The starting design is a 119-residue nanobody modelled against an ACT domain-containing protein from Alphaproteobacteria, with its CDR3 lying along a target loop.

Target sequence: MAGTLFGGKKPRIVEINGVPIEAELNPFMLFVCNQDKPGFIGSLGVTLGNAGVNIASFNLGRTAPGADAIALVSLDQVVGADVLEKVRALPHVTQVMPLRF

Starting nanobody: QVQLAETGGGLVQPGGARTLSCAASESILRFVKVGWYRQAPGKPRELVAEIFRDGDTNYGDSLKGRFTISRDNAANTVNLQMNNLAPEDTALYYCNAILLEGRKLDIYWGQGTQVTVSS

Here is the predicted structure of the unmutated complex.
């Protein structure tokens, strides 16, 4: 295995579905679409924290004020369907998808 | 651009079974994830099942055991086997796929296929 041939840099993305967002790719991530309302970040953090899930990083993007917003959240662990359902049930959340890289 | 086509929907009796198939215009092995979601009238879209590039799977709450997602590389499809269907499984079922292309992440949805469970 020539693992050192790839260096130490993590891949970065600059866009999801045409929406500008800057994030490093990590093994376990959560993609969340929401209606850009106050309190979303806090609610998401509480929900994940109550499930024992640590957040490693948090990246936000949006196309315009008041338009739909996206979040790409790095996690320390895989989350199951029960946690995904709780996040999707948060106010103004329209989409939740786990990603793995 | 990537296109996803769902087939296999229709009317089914309670207790029956169905297999949904999602065909992609590109090789399904290029996607980070391919999955099935569903949306019943008046409800939000919810995860049914997903399969990651490495073959790992995830299922919606309480659906594991009745529903099985699988990838057929020869047919270039991702299939959802649904068993012991009940009226609460009535929904529009969507194929979803996620592609990482360079520094861009693209999310694709099919148009959906209706599954109706009725007596």
């Amino acid at each position: 295995m020539a693992g050192t041939l790839f260096g130490g840099k993590k891949p970065r993305i600059v866009e999801i579905n045409g929406v500008p967002i800057e994030a490093e790719l990590n093994p376990f991530m959560l993609f969340v679409c929401n209606q850009d309302k106050p309190g979303f970040i806090g609610s998401l953090g509480v929900t994940l924290g109550n499930a024992g899930v640590n957040i490693a990083s948090f990246n936000l993007g949006r196309t315009a004020p008041g338009a739909d917003a996206i979040a790409l959240v790095s996690l320390d662990q895989v989350v199951g369907a029960d946690v995904l359902e709780k996040v999707r049930a948060l106010p103004h959340v329209t989409q939740v998808m786990p990603l793995r890289f | 651009q990537v296109q996803l086509a769902e087939t296999g929907g229709g009317l089914v009796q309670p207790g029956g079974a169905r297999t949904l198939s999602c065909a992609a215009s590109e090789s399904i092995l290029r996607f980070v994830k391919v999955g099935w979601y569903r949306q019943a009238p008046g409800k939000p879209r919810e995860l049914v099942a997903e399969i990651f590039r490495d073959g790992d799977t995830n299922y919606g709450d309480s659906l594991k055991g009745r529903f099985t997602i699988s990838r057929d590389n020869a047919a270039n499809t991702v299939n959802l086997q649904m068993n012991n269907l009940a009226p609460e499984d009535t929904a529009l079922y969507y194929c979803n796929a996620i592609l990482l292309e360079g520094r861009k992440l693209d999310i694709y949805w099919g148009q959906g296929t209706q599954v109706t469970v009725s007596s």

All structures here are predictions, and effects on binding are judged from those computed interfaces rather than measured. Numbering runs sequentially along each chain, not by an antibody scheme, and residues are the binder's unless labelled as the target's.

In CDR3, R103, L105 and I107 make backbone hydrogen bonds along target V14, E15 and N17. L105 rests against target I16 and F101, and I107 against target N17, F31 and M97. K104 forms a salt bridge with target E15, which also has the like-charged D106 nearby. Toward the target's C-terminus, V32 meets target F101, K33 hydrogen-bonds to the backbone of target P98, and F52 and D56 engage target R100.

## Design 1: F52S/L105S

F52S/L105S brings a large predicted loss, and the complex cannot be placed reliably. Small polar serines presumably give up the packing against target R100, I16 and F101, though the two mutations cannot be separated.

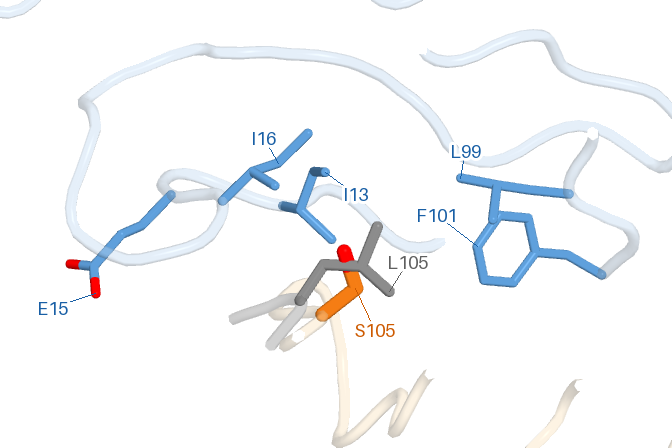
L105S laid onto the earlier pose near target I16 and F101, with the old side chain gray, the new one orange and target residues blue. Each close-up shows one of several predicted models, with close polar atoms joined by dashes; the text follows the consensus of the predictions, so the two can differ.

## Design 2: L105P/D106N

L105P/D106N is expected to reduce affinity. P105 contacts target I13 and F101 but loses the backbone bonds to target E15 and N17, while N106 only grazes the loop. Proline lacks an amide hydrogen, which plausibly undoes that pairing.

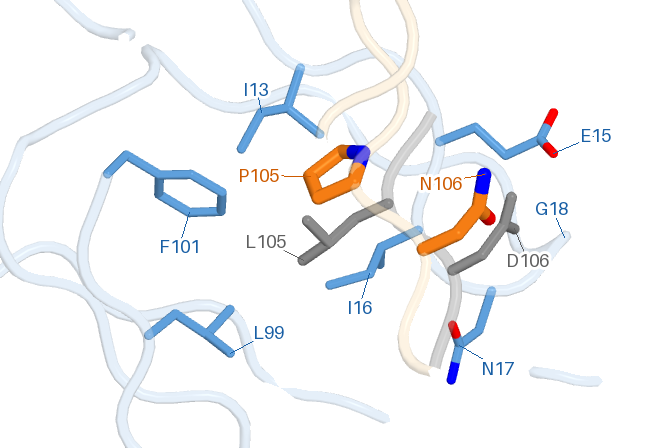
L105P/D106N beside target I13, E15, N17 and F101.

## Design 3: K33Y

K33Y gives a predicted loss. The lysine's hydrogen bond to target P98 disappears, and the tyrosine hardly reaches that residue, apparently offering little in return in this setting.

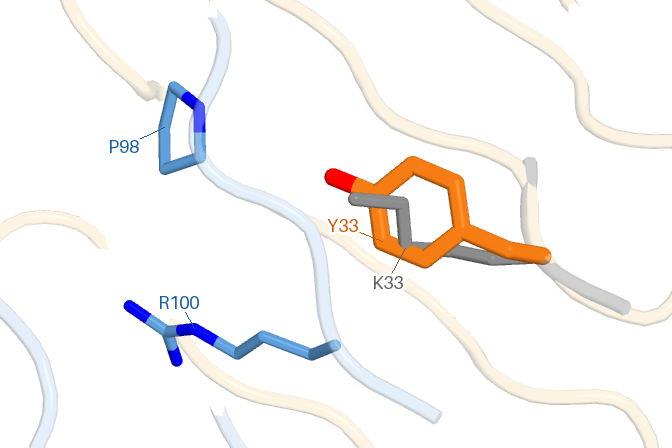
K33Y near target P98 and R100, with the old binder laid onto the new pose.

## Design 4: D56N/I107M

D56N/I107M leaves predicted affinity about level. Methionine, also hydrophobic, keeps the contacts of I107. N56 loses the salt bridge to target R100, but D54 forms one, perhaps compensating.

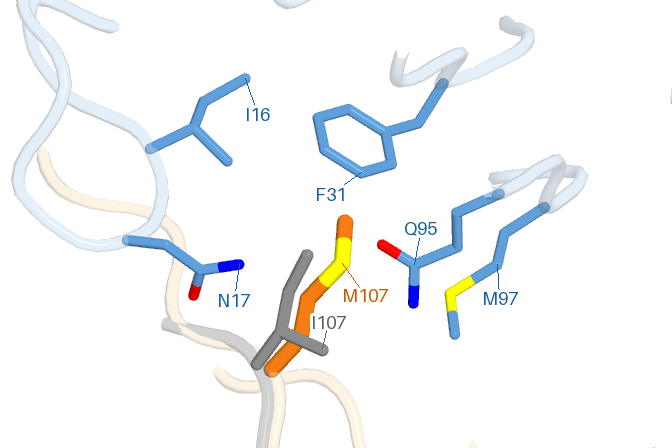
I107M among target N17, F31 and M97.

## Design 5: Y59V

Y59V makes little predicted difference. Neither side chain has a lasting contact with the target.

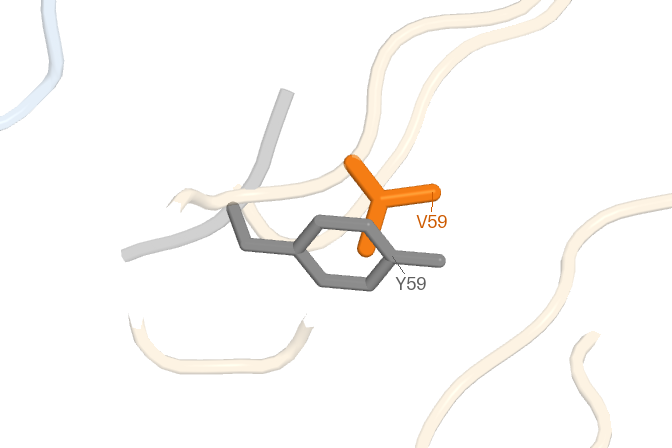
Y59V, with no target residue close enough to draw.

## Design 6: L105V/I107V

With L105V/I107V, affinity is expected to fall. The backbone bonds survive, but V105 contacts target I13 in place of target F101, and V107 loses target F31. The valines seem too short to reach those rings.

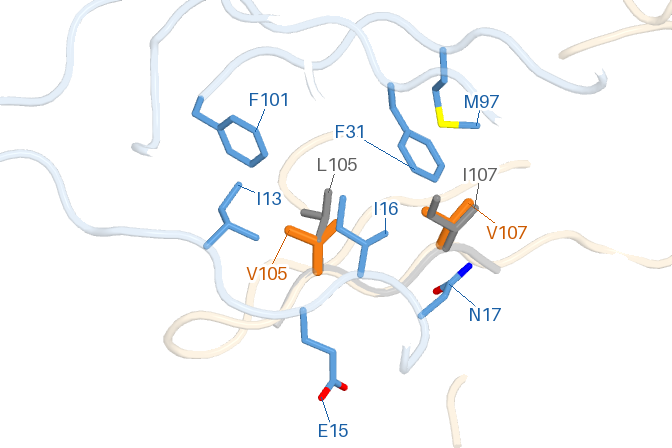
L105V/I107V with target I13, I16, F31, M97 and F101.

## Design 7: K104R

K104R is predicted to be roughly neutral. Arginine still lies against target E15 without the salt bridge, and D106 no longer crowds that glutamate, so the two effects may cancel.

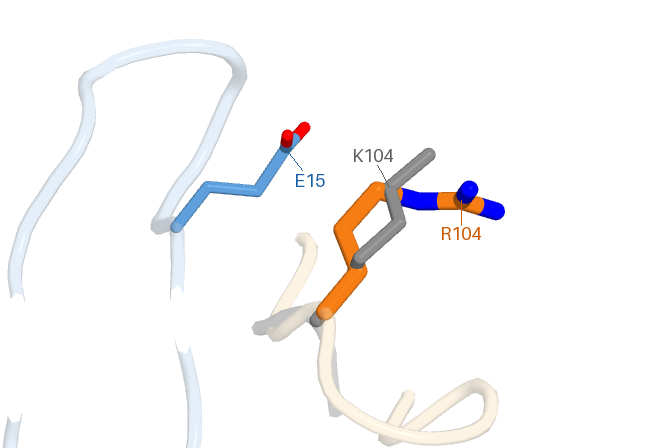
K104R beside target E15.

## Design 8: V32I/K33Y

A predicted loss follows from V32I/K33Y. I32 keeps its contact with target F101, and Y33 now lies against target M97 and P98. That packing apparently does not repay the missing lysine hydrogen bond.

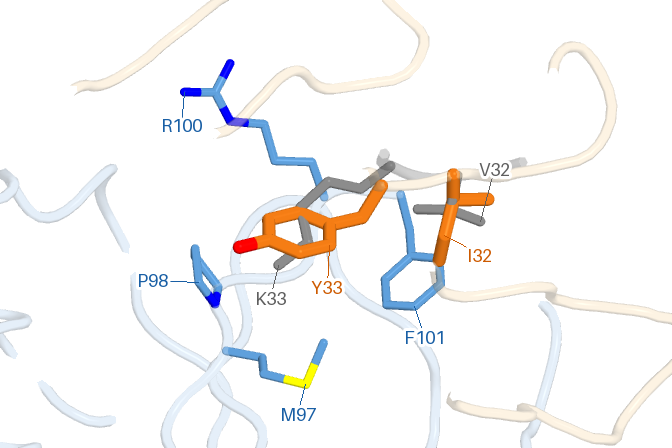
V32I/K33Y with target M97, P98, R100 and F101.

## Design 9: R103Y/I107K

R103Y/I107K is expected to reduce affinity sharply, with no dependable binding mode. Placing a charge against hydrophobic target F31 and M97 is a likely cause, although the tyrosine could also disturb the pairing with target V14.

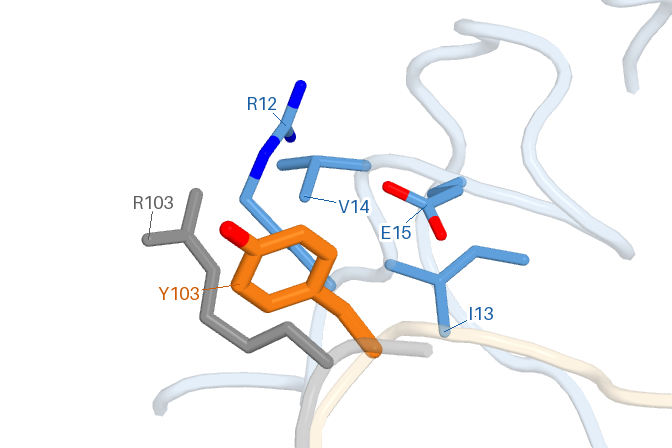
R103Y laid onto the earlier pose near target R12 through E15.

## Design 10: R103I/L105F

R103I/L105F comes out as a predicted loss. I103 preserves the contacts with target V14. F105 keeps its backbone bonds but trades target F101 for target I13 and L99, suggesting that the ring fits this site less well.

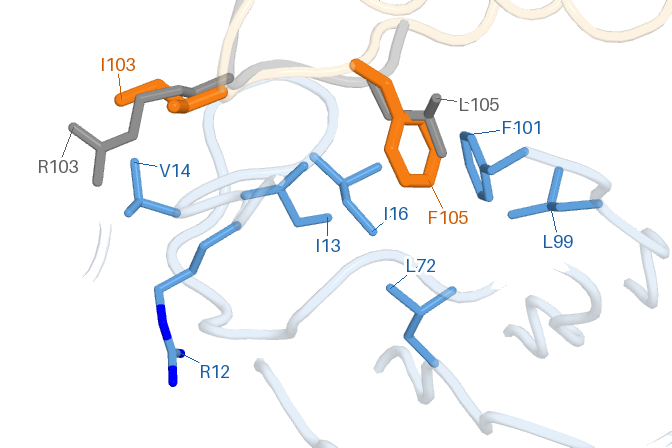
R103I/L105F with target I13, V14, I16, L99 and F101.

## Design 11: N58Y/D106S

Predicted affinity holds about steady with N58Y/D106S. Position 58, previously out of contact, reaches target V78 and hydrogen-bonds to the backbone of target V79, while S106 removes the like charge near target E15. The contacts do not explain why no gain follows.

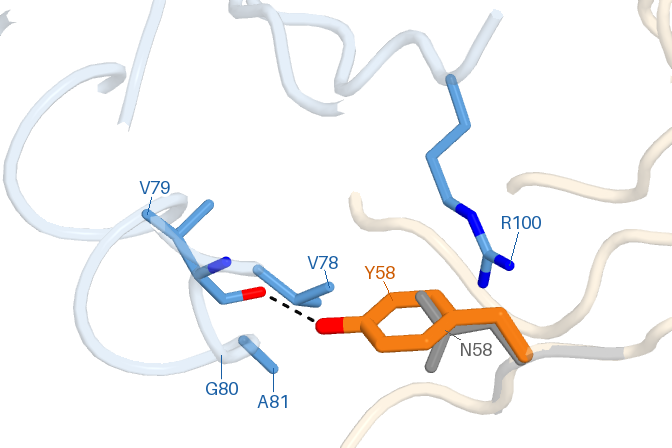
N58Y near target V78 and V79, with the old binder laid onto the new pose.

## Design 12: I107N

I107N alone causes a large predicted loss, leaving the binder's placement uncertain. Asparagine is close to isoleucine in size, so the patch at target F31 and M97 appears to need a nonpolar partner.

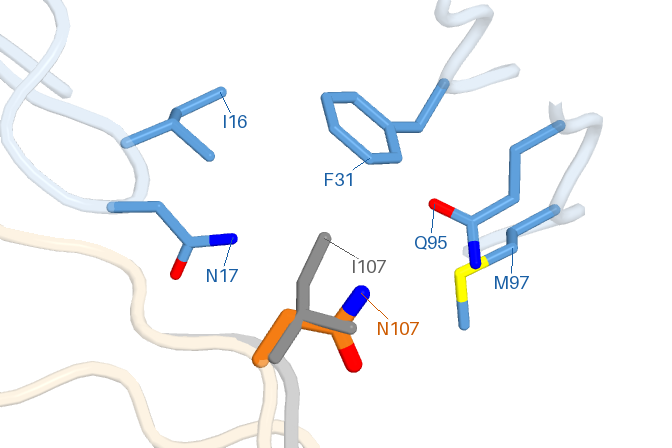
I107N with target N17, F31 and M97.

## Design 13: K104R/L105W

K104R/L105W is expected to reduce affinity greatly, and no reliable complex emerges. Since K104R alone is neutral, tryptophan is probably too bulky for the space beside target I16 and F101. The starting sequence remains the working design.

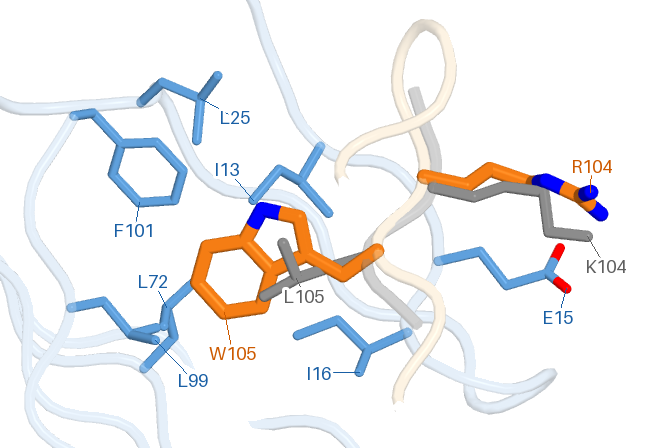
K104R/L105W with target E15, I16 and F101.

## Design 14: F52L

F52L yields a predicted gain and becomes the working design. The binder shifts, and position 52 leaves target R100 for target L5. K33 now bonds to the backbone of target R100 and L100 reaches target F6, while V32 loses target F101 and D56 its salt bridge. The benefit may come from this reseating more than from any single contact.

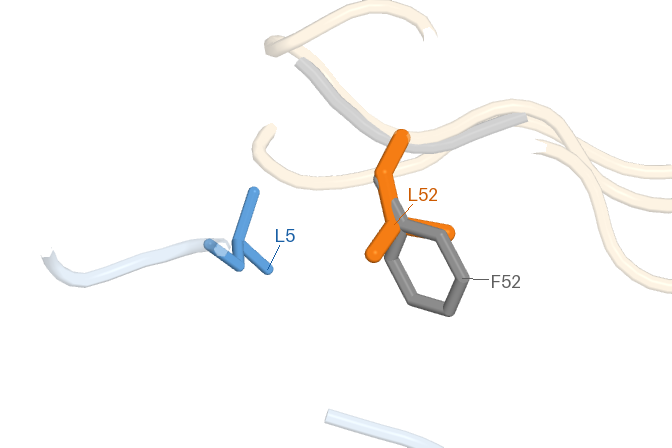
F52L near target L5, with the old binder laid onto the new pose.

## Design 15: L105I/D106N

L105I/D106N is expected to enhance affinity further, and both mutations join F52L in the working design. I105 keeps the backbone bonds and the contacts that leucine now has with target I13, I16 and F101. N106 makes no lasting contact but removes the negative charge near target E15.

The binder shifts again, giving up the contacts gained in design 14. V32 regains target F101 and pairs with the backbone of target R100, and E50 settles against target P98. Charge relief and side-chain shape could each contribute.

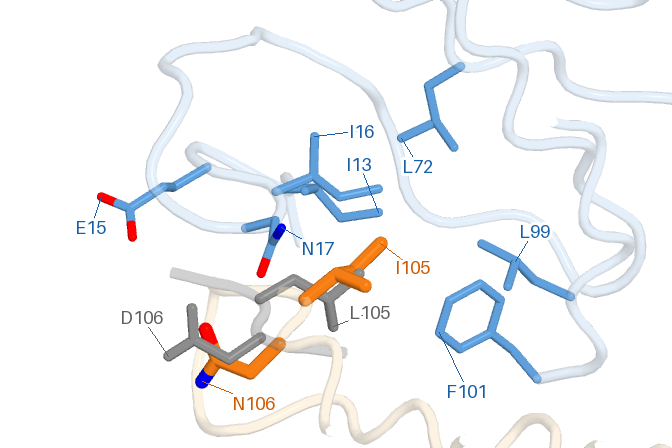
L105I/D106N with target I13, E15, I16 and F101.

## Design 16: K104R/I105H

K104R/I105H produces a large predicted loss, with no trustworthy placement. K104R was tolerated earlier, so suspicion falls on the polar histidine ring among target I13, I16 and F101.

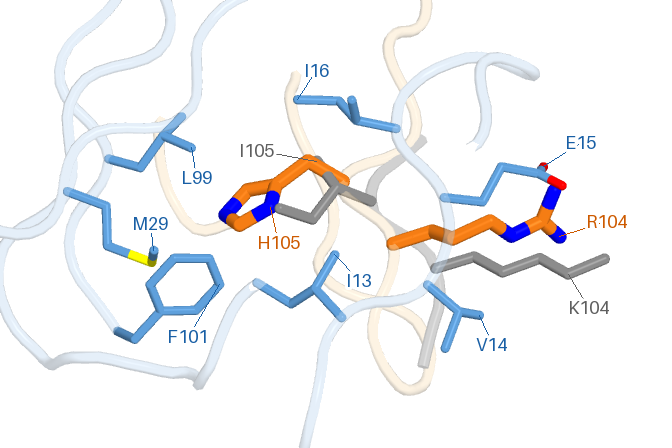
K104R/I105H laid onto the earlier pose near target I13, E15, I16 and F101.

## Design 17: K33G/R103L

K33G/R103L is expected to reduce affinity substantially. G33 gives up light contacts with target M97 and P98. L103 holds target V14 but lacks the arginine's hydrogen bond to the backbone of target R12, and V32 loses its bond to target R100. Glycine may loosen CDR1, but neither mutation is tested alone.

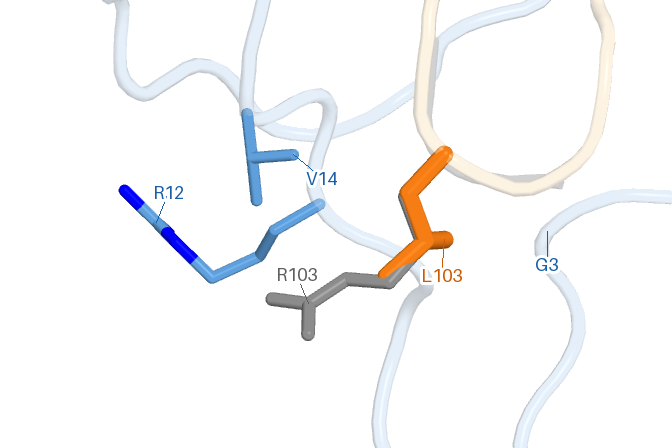
R103L with target G3, R12 and V14.

## Design 18: E50Q/R53K

For E50Q/R53K the predicted loss is large. Q50 loses the salt bridge to target R88 and only brushes target P98, while K53 lets go of target R100. V32, L52 and D54 also lose contacts along this stretch, and gains at D61 and I107 apparently cannot compensate.

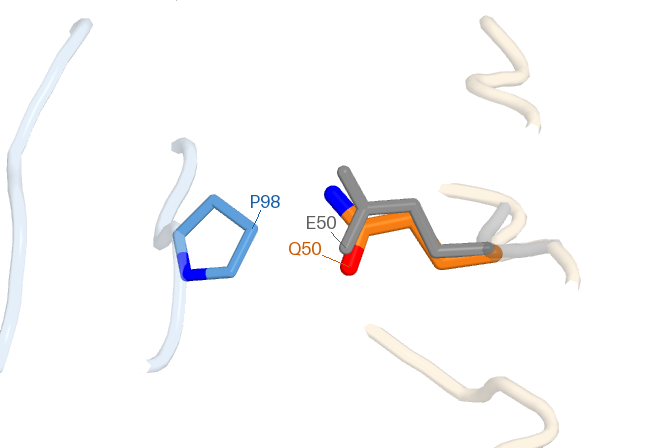
E50Q near target P98, with the old binder laid onto the new pose.

## Design 19: K33Y/I98L

K33Y/I98L gives a predicted gain and is carried forward. Where K33 only skims the target, Y33 lies against target M97 and L99, which L98 contacts just as I98 does. Y37 gains a hydrogen bond to target Q95, though V32 loses its bond to target R100.

Unlike in designs 3 and 8, the lysine here has no hydrogen bond to sacrifice. The shifted pose or L98 may also help seat the ring, so credit stays with the pair.

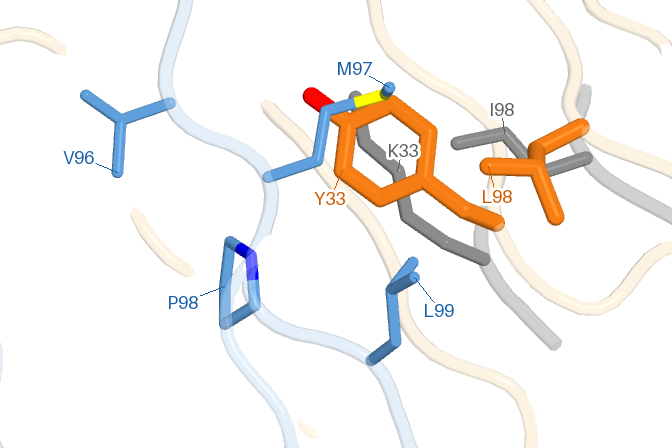
K33Y/I98L along target V96 through L99.

## The resulting design

Design 19 is the best overall, carrying K33Y/F52L/I98L/L105I/D106N. Its interface is confidently modelled, with a large predicted gain over the start.

Final nanobody: QVQLAETGGGLVQPGGARTLSCAASESILRFVYVGWYRQAPGKPRELVAEILRDGDTNYGDSLKGRFTISRDNAANTVNLQMNNLAPEDTALYYCNALLLEGRKINIYWGQGTQVTVSS

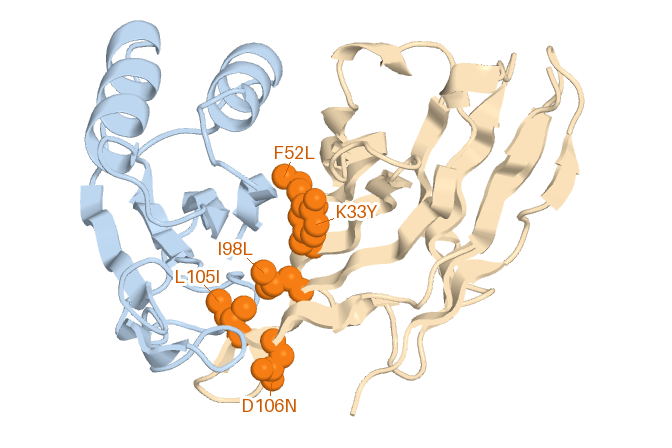
The whole final complex, with the target pale blue, the binder pale orange and side chains that differ from the start as orange spheres.

## What this target wants

The predictions favor a CDR3 that hydrogen-bonds through its backbone to target V14, E15 and N17, anchored by two medium-sized hydrophobic side chains. Position 105 suits leucine or isoleucine against target I13 and I16, and position 107 suits isoleucine or methionine against target F31 and M97. Designs with polar residues or valine at either site, lysine at 107, or proline or aromatics at 105 fare worse, although most carry a second mutation. Position 104 accepts lysine or arginine, and 106 needs no negative charge.

Along target M97 to F101, the models favor hydrophobic cover from V32, L52 and L98, with Y33 favored only in the shifted pose alongside L98. Acidic residues complete the site, E50 pairing with target R88 and D54 and D56 with target R100. E50, R53 and R103 look worth keeping, and glycine at 33 worth avoiding, on the evidence of paired mutations.